# Antibody Fv designs against a RelE/ParE family toxin

The target is a type II toxin-antitoxin system RelE/ParE family toxin from Pseudonocardiaceae, or possibly one domain of it.

Target sequence: MTYSVKVLRPARKVLEKLARAQPKHAEAIEDAIEDLAEEPRPRCGKPLTGVPGVWRIRVGGYRVCYTINDGELLVLVVTISTRDDVYQMLRRYLGQ

Starting Fv, numbered sequentially along each chain: VH: QVQLQQSGSELVRPGASVKLSCKASGYTFTRYYMHWVKQRPGQGLEWIGTIHPRLGATYYDEKFKNKATLTVDTSSSTAFMQLSSLTSEDSAVYFCTRQHVFGPPINDKGYWGQGTLVTVSA VL: QAVVTQESALTTSPGETVTLTCRSSTGAVTTGYDANWVQEKPDHFFTGLIGDTSDRYPGVPARFSGSLIGHKAALTITGAQTEDESVYFCALYHNPRFVFGGGTKLTVL

Folding the sequences together gives this model.
């Protein structure tokens, strides 16, 4: 089954900024996000420790964190960040 | 700059098939869903289906699953819709329209093709 | 399956604020829906106005805004102008489908 992919505004802003500064790196991240439509649980991804319901994949120095809703066939990209602040950003988004 | 140029009007007989095209220019074709929409005179819009140009994934409205087939040719930046087993109910104007695969508004404007008239007549 | 319902027609005057609504037959329009608004001008000229419920496309006048009001998606025109006389379609996206409303004909007198 093919999943619909949606990128939330905070993550979209990161992609827009990165596309201007490092277009090849942004392209790789975008391709990886789109590939989640065909396989939301890739071998290179894993559940994010300590944040239930959140998965992540790595693309270069960036982590792409997303949720999977199998009932609606939806992948929701919540954050795109370097490793150091990902947990703080996710807690703020999830209301924790 | 961004253009969605659709193929010309079609006059076809019942039972035949037709393949409509939508040629995109001025943007990265593989980053935008292509949607197809039907409009009959005096009626509203009907979504037919959507194709992801990079991944090839297709989505159809239930009414069109056995009527429409969506494909793309990424080398020519062209989307296609084949309509099969045509009847008078298929006489309409058909539009293509794009949407960024991550959702608007990632530097986008709502662009529509000019429409293709299909007339099914004996 | 879902039916999207819009007002069939609304009349307003230049300078007035008018709100068009978009309701789903399957329940409240919530944050799980991505509401889109499209304007049709004569001769099948379609222009997207709003996506993702409230995101105005670049180049769309600031008088157009999208929101959720109660259980409906809403398009508000603040200070309507005579060129805003058009048919406005709502399209609701619910994974992975669009469903269009029947359109609202807006008359500006």
């Amino acid at each position: 089954m093919t999943y619909s992919v949606k990128v939330l505004r905070p993550a979209r802003k990161v992609l827009e900024k990165l596309a201007r500064a490092q277009p090849k790196h942004a392209e790789a991240i975008e391709d990886a996000i789109e590939d989640l439509a065909e396989e939301p649980r890739p071998r290179c991804g894993k559940p994010l420790t300590g944040v239930p319901g959140v998965w992540r994949i790595r693309v270069g120095g960036y982590r792409v964190c997303y949720t999977i809703n199998d009932g609606e066939l939806l992948v929701l990209v919540v954050t795109i960040s370097t490793r150091d602040d990902v947990y703080q950003m996710l807690r703020r988004y999830l209301g924790q | 700059q961004v253009q969605l140029q659709q193929s010309g009007s079609e006059l076809v007989r019942p039972g035949a098939s037709v393949k409509l095209s939508c040629k995109a220019s001025g943007y990265t074709f593989t980053r935008y869903y292509m949607h197809w929409v039907k409009q009959r005179p005096g009626q509203g819009l009907e979504w037919i289906g959507t194709i992801h140009p990079r991944l090839g994934a297709t989505y159809y409205d239930e009414k069109f699953k056995n009527k429409a087939t969506l494909t793309v040719d990424t080398s020519s930046s062209t989307a296609f819709m084949q309509l099969s087993s045509l009847t008078s109910e298929d006489s309409a104007v058909y539009f293509c329209t794009r949407q960024h695969v991550f959702g608007p508004p990632i530097n986008d404007k709502g662009y529509w093709g000019q429409g293709t008239l299909v007339t099914v007549s004996a | 399956q879902a039916v999207v319902t819009q007002e069939s027609a609304l009349t307003t005057s230049p300078g007035e604020t008018v709100t068009l609504t978009c309701r789903s037959s399957t329940g409240a329009v919530t944050t799980g829906y991505d509401a889109n608004w499209v304007q049709e001008k004569p001769d099948h000229f379609f222009t997207g106005l709003i996506g993702d419920t409230s995101d105005r496309y670049p180049g769309v006048p600031a008088r157009f805004s999208g929101s959720l009001i109660g259980h409906k998606a809403a398009l508000t025109i603040t200070g309507a102008q005579t060129e805003d006389e058009s048919v406005y379609f709502c399209a609701l996206y619910h994974n992975p489908r669009f469903v269009f409303g029947g359109g609202t004909k807006l008359t500006v007198l």

All structures and binding effects described here are computed, not measured, and may be mistaken.

Design 1. The starting Fv receives VH Thr30→Ala and Tyr33→Phe in CDR-H1, and VH Phe102→Leu in CDR-H3. Thr30 grazes target Glu34 and Tyr33 grazes target Val5, while Phe102 lies against target Val7, Leu15, Glu30, Ile33 and Glu34. Predicted affinity increases, and all three mutations are carried forward. Ala30 and Phe33 make no lasting contact, and Leu102 keeps the same partners except Leu15. New contacts form elsewhere, including VL His94 with target Ser4. Leucine may fit this partly hydrophobic patch more easily, but no single mutation can be credited.

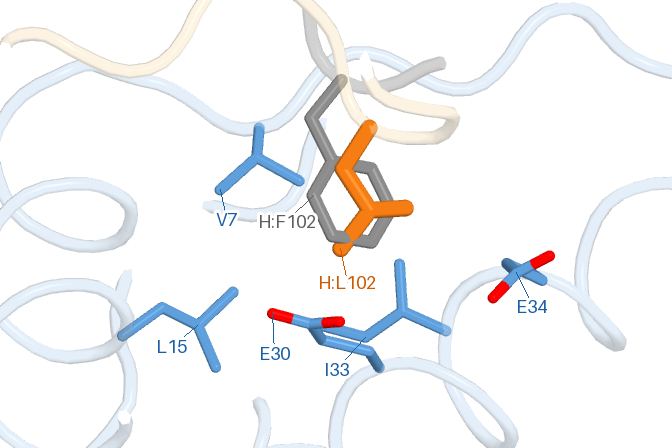
VH Phe102→Leu with target Val7, Leu15, Glu30, Ile33 and Glu34 (old side chain gray, new orange, target blue). The close-ups each come from a single predicted structure, whose polar contacts are dashed; the description keeps to bonds found in a majority of the models.

Design 2. VL His94→Gly and Pro96→Phe are made in CDR-L3, where His94 rests against target Ser4 and Pro96 has no stable contact. Predicted affinity is lower than for design 1. Phe96 reaches target Thr2, Tyr3 and Ser4, but Gly94 loses contact and VL Asn95 loses its hydrogen bond to the target Val5 backbone. Adding glycine and removing proline may loosen the loop.

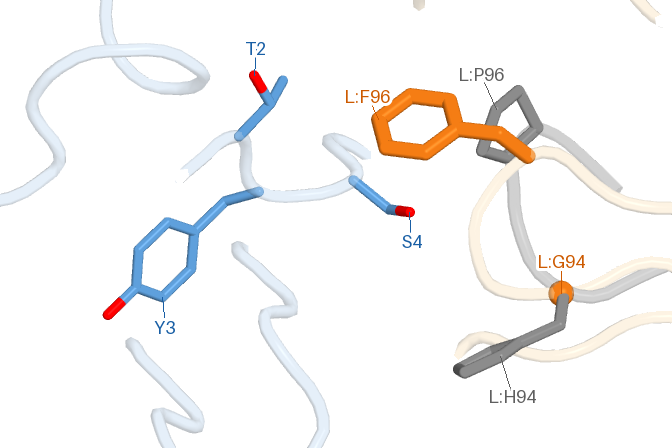
VL His94→Gly and Pro96→Phe with target Thr2, Tyr3 and Ser4, the old binder overlaid on the new pose.

Design 3. In CDR-H3, VH Val101→Leu replaces a residue lying against target Glu34, and VH Leu102→Phe restores the original ring beside target Val7, Glu30, Ile33 and Glu34. Predicted affinity decreases sharply. Phe102 retains these contacts and adds a backbone hydrogen bond with Val7, but Leu101 only brushes target Val5 and Glu34, and VH Arg54 loses its salt bridge to target Asp31. Enlarging both neighbors may crowd the loop.

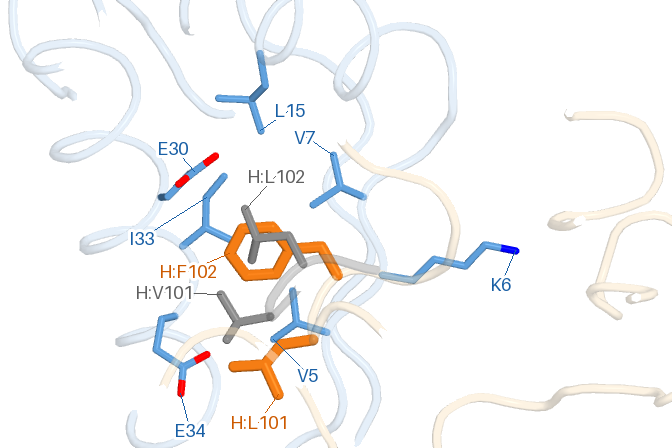
VH Val101→Leu and Leu102→Phe with target residues including Val5, Val7, Ile33 and Glu34.

Design 4. The only mutation is VL Asn95→Asp. This CDR-L3 asparagine hydrogen-bonds to target Ser4 through its backbone and to the target Val5 backbone through its side chain. Predicted affinity is much lower, and the complex cannot be modelled reliably. Aspartate has a similar shape but is charged and lacks the amide donor, which probably makes it a poor partner for this strand.

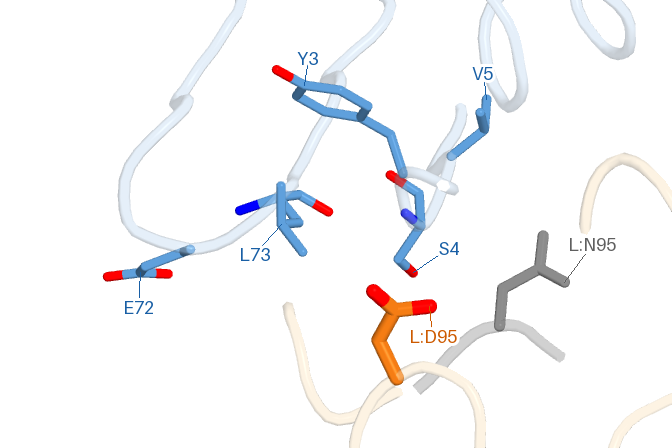
VL Asn95→Asp overlaid on the earlier pose, with target residues including Ser4, Val5 and Glu72.

Design 5. VH Leu102→Lys is combined with VL Tyr33→Glu (CDR-L1) and VL Asp55→Glu (CDR-L2). Leu102 occupies the patch around target Val7 and Ile33, Tyr33 skims target Lys6, and Asp55 forms salt bridges with target Arg9 and Arg12. There is a large decrease in predicted affinity, and no dependable binding mode emerges. Burying lysine against hydrophobic residues is a plausible cause, although the VL mutations may contribute.

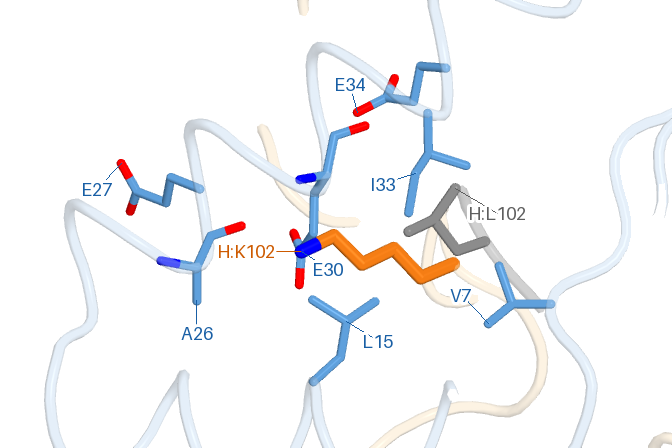
VH Leu102→Lys overlaid on the earlier pose, with target residues including Val7, Leu15, Glu30 and Ile33.

Design 6. VL His94→Gly, Asn95→Asp and Pro96→Phe are applied together. Of the old residues, His94 and Asn95 engage the target strand at Ser4 and Val5, while Pro96 stays clear. Predicted affinity is far lower, with the placement of the Fv uncertain. Asp95 alone has this effect in design 4, and the neighboring mutations do not offset it.

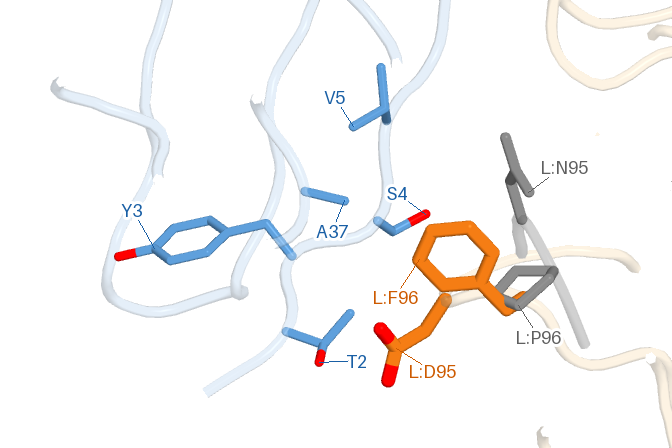
VL Asn95→Asp and Pro96→Phe overlaid on the earlier pose, with target Thr2, Tyr3, Ser4, Val5 and Ala37.

Design 7. VL His94→Ser replaces the ring that touches target Ser4. Predicted affinity decreases. Ser94 makes no persistent contact, and VH Ile106 parts from target Lys13, although CDR-H2 gains contacts with target Asp31 and Glu34. Serine, like glycine, is probably too small to reach the strand.

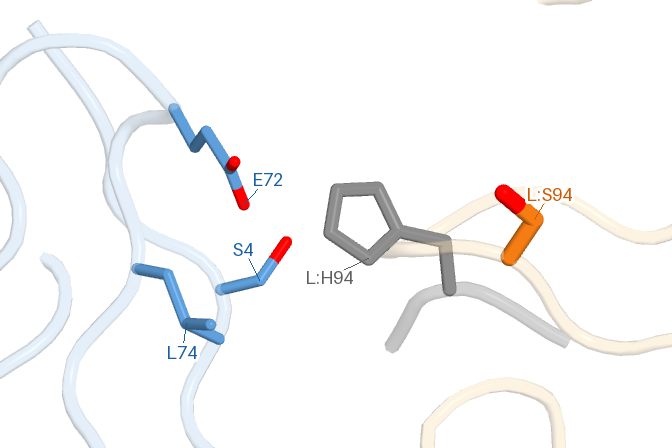
VL His94→Ser with target Ser4, Glu72 and Leu74.

Design 8. The mutations are VH Tyr59→Ser (CDR-H2), VH Val101→Ile and VL Asp34→Gln (CDR-L1). Tyr59 lightly contacts target Thr2 and Glu38, Val101 sits against target Glu34, and Asp34 pairs with target Lys6. Predicted affinity decreases greatly, and the model finds no reliable pose. The lost ring, the lost charge or added bulk at VH position 101, also enlarged in design 3, could each be responsible.

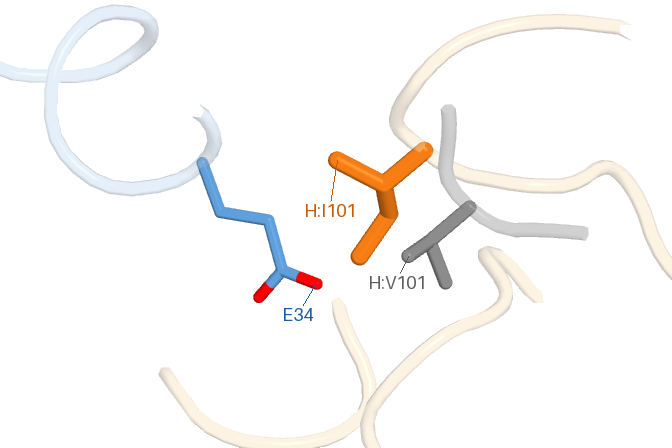
VH Val101→Ile with target Glu34.

Design 9. VH Arg31→Lys (CDR-H1) accompanies VH Ile106→Asp (CDR-H3). Arg31 touches target Glu27 and forms salt bridges with Glu30, Asp31 and Glu34. Ile106 lies against target Lys13 and Glu16, with a backbone hydrogen bond to the latter. Predicted affinity is essentially unchanged, and design 1 remains the best design so far. Lys31 preserves the salt bridges. Asp106 pairs with Lys13 but approaches the like-charged Glu16, so attraction and repulsion may cancel.

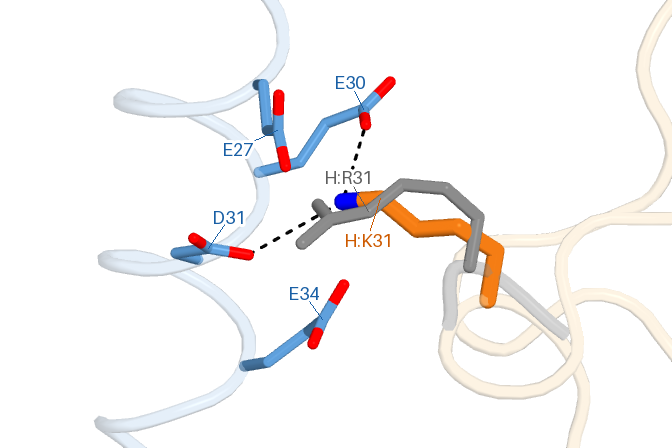
VH Arg31→Lys with target Glu27, Glu30, Asp31 and Glu34.

Design 10. VH Arg31→Gly removes the side chain facing the acidic stretch of target helix from Glu27 to Glu34. The result is lower predicted affinity. Gly31 has no sustained contact with the target. Since lysine keeps the salt bridges in design 9, positive charge appears to be what this position supplies.

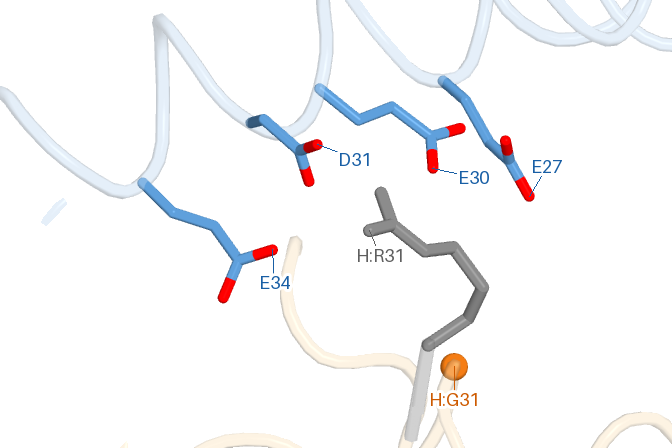
VH Arg31→Gly with target Glu27, Glu30, Asp31 and Glu34.

Design 11. VH Pro104→Ile alters a CDR-H3 residue whose backbone hydrogen-bonds to target Arg12. Predicted affinity is higher, making this the best design so far and the basis for further mutations. Ile104 nestles against target Arg12, Leu15 and Glu16, while VH Gly103 takes over the backbone bond to Arg12. The branched side chain probably buries more nonpolar helix surface without sacrificing that polar contact.

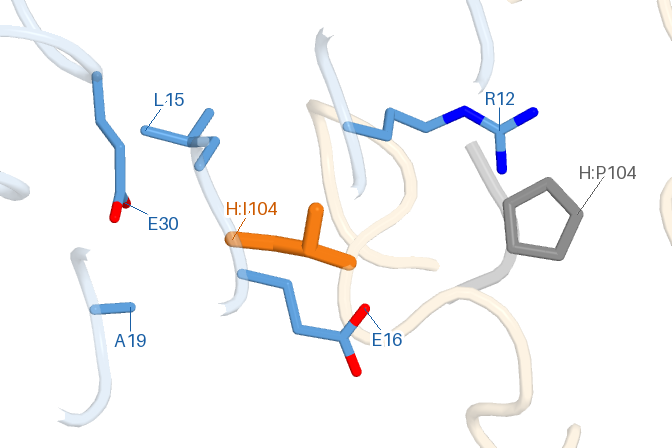
VH Pro104→Ile with target residues including Arg12, Leu15 and Glu16, the old binder overlaid on the new pose.

Design 12. VL Pro96→Phe is made alone, at a position now marginally in contact with target Ser4. Relative to design 11, predicted affinity is much lower. Phe96 presses against Ser4 and CDR-L2 gains polar contacts with target Arg9 and Arg12. However, the VL Asp34 salt bridge to target Lys6 disappears, as do the contacts of VH Tyr59 with target Thr2 and VH Ile106 with target Lys13. In this pose, the ring seems to disturb more than it adds.

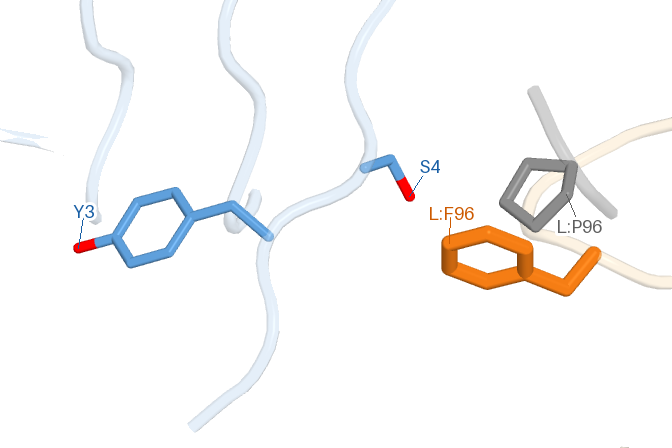
VL Pro96→Phe with target Tyr3 and Ser4.

Design 13. Aromatic residues enter through VH His100→Tyr and Ile106→Tyr in CDR-H3, and VL Asn95→Phe. His100 grazes target Glu30, Ile106 contacts target Arg9, Arg12 and Lys13, and Asn95 hydrogen-bonds to target Ser4 and Val5. Predicted affinity decreases markedly. Tyr100 bonds to Glu30, Tyr106 meets target Arg12 and Glu16, and Phe95 lies against target Thr2 and Ser4 without the earlier hydrogen bonds. VH Gly103 also loses its bond to Arg12, and VH Ile104 leaves target Leu15. These losses probably outweigh the new contacts.

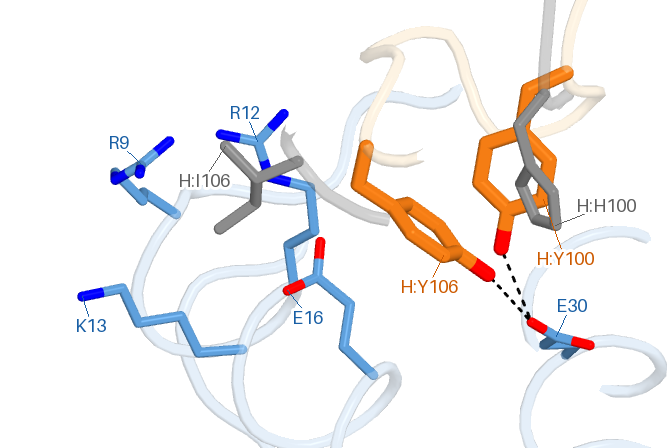
VH His100→Tyr and Ile106→Tyr with target Arg9, Arg12, Lys13, Glu16 and Glu30.

Design 14. CDR-H2 receives VH Arg54→Lys and Leu55→Val. Arg54 forms salt bridges with target Asp31, Glu34 and Asp35 and hydrogen-bonds to the Asp31 backbone, while Leu55 leans on Glu34. Predicted affinity is lower than for design 11. Lys54 retains only the Asp31 salt bridge, and Val55 falls out of contact. Both the broad guanidinium group and the reach of leucine may matter, but their effects are not separated.

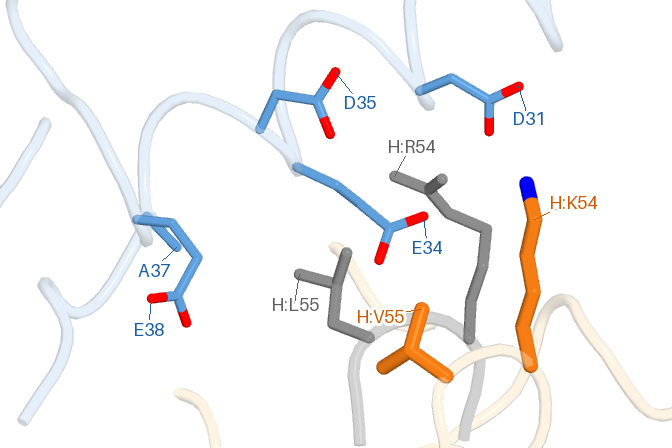
VH Arg54→Lys and Leu55→Val with target Asp31, Glu34, Asp35, Ala37 and Glu38.

Design 15. VH Ala57→Leu in CDR-H2 is paired with VL Pro96→Phe. The old residues make only glancing contact, with target Thr2 and Ser4 respectively. Predicted affinity increases over design 11, and both mutations are kept. The pose shifts, with Leu57 against Thr2 and Phe96 against target Ser4, Val5 and Leu74. VH Leu55 reaches target Ala37 and VH Tyr59 hydrogen-bonds to Ser4, although VH Arg31 and Arg54 give up some acidic contacts. Given design 12, Leu57 may favor a pose in which the ring finds a hydrophobic seat. Leu57 is not tested alone.

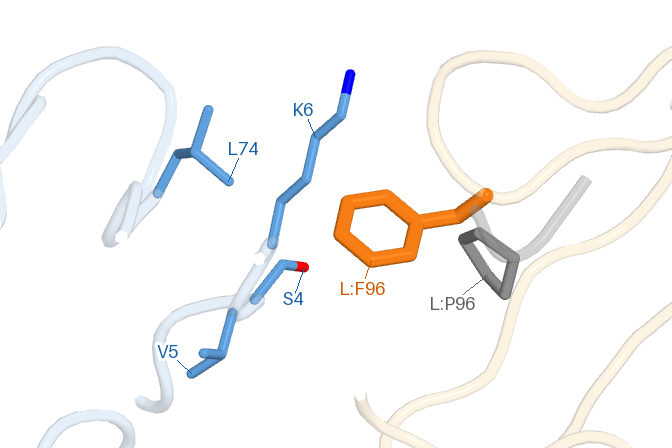
VL Pro96→Phe with target Ser4, Val5, Lys6 and Leu74, the old binder overlaid on the new pose.

Design 15 is the best overall, with a confidently modelled interface and much higher predicted affinity than the starting Fv. It carries VH Thr30→Ala, Tyr33→Phe, Ala57→Leu, Phe102→Leu and Pro104→Ile, together with VL Pro96→Phe.

Final sequence: VH: QVQLQQSGSELVRPGASVKLSCKASGYTFARYFMHWVKQRPGQGLEWIGTIHPRLGLTYYDEKFKNKATLTVDTSSSTAFMQLSSLTSEDSAVYFCTRQHVLGIPINDKGYWGQGTLVTVSA VL: QAVVTQESALTTSPGETVTLTCRSSTGAVTTGYDANWVQEKPDHFFTGLIGDTSDRYPGVPARFSGSLIGHKAALTITGAQTEDESVYFCALYHNFRFVFGGGTKLTVL

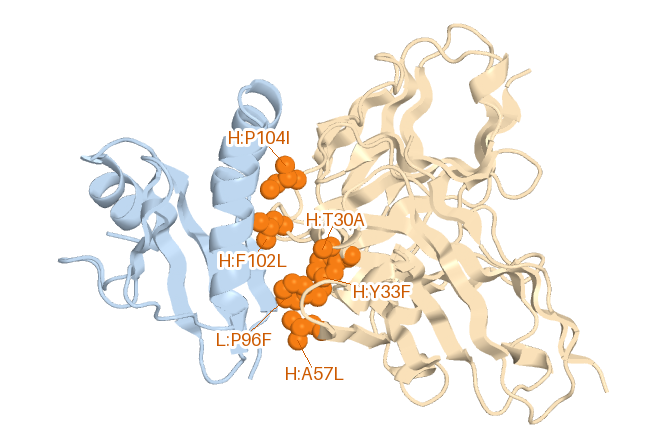
The final complex, with the target pale blue, the binder pale orange and side chains that differ from the start as orange spheres.

Against this target, the predictions favor an aliphatic CDR-H3 flanked by complementary charges. VH Leu102 covers target Val7 and Ile33, VH Ile104 covers target Leu15, and compact VH Val101 meets target Glu34. The acidic helix from target Glu27 to Asp35 suits a positive residue at VH position 31 and arginine at VH position 54, with VH His52 and His100 supplying hydrogen bonds. On the basic side, VL Asp34, Asp52 and Asp55 pair with the cluster of target Arg9, Arg12 and Lys13. Near the target N terminus, VH Leu55, Leu57 and Tyr59 and VL Phe96 add mostly nonpolar contact, though Phe96 is favored only alongside Leu57.

The predictions argue against shrinking VL His94 or replacing VL Asn95, at least in the earlier pose, since neither is a main contact in the final one. They also disfavor removing the charge at VH position 31. With less certainty, because these mutations occur only in combinations, they disfavor lysine at VH position 102, extra bulk at VH positions 100, 101 and 106, and shorter side chains at VH positions 54 and 55.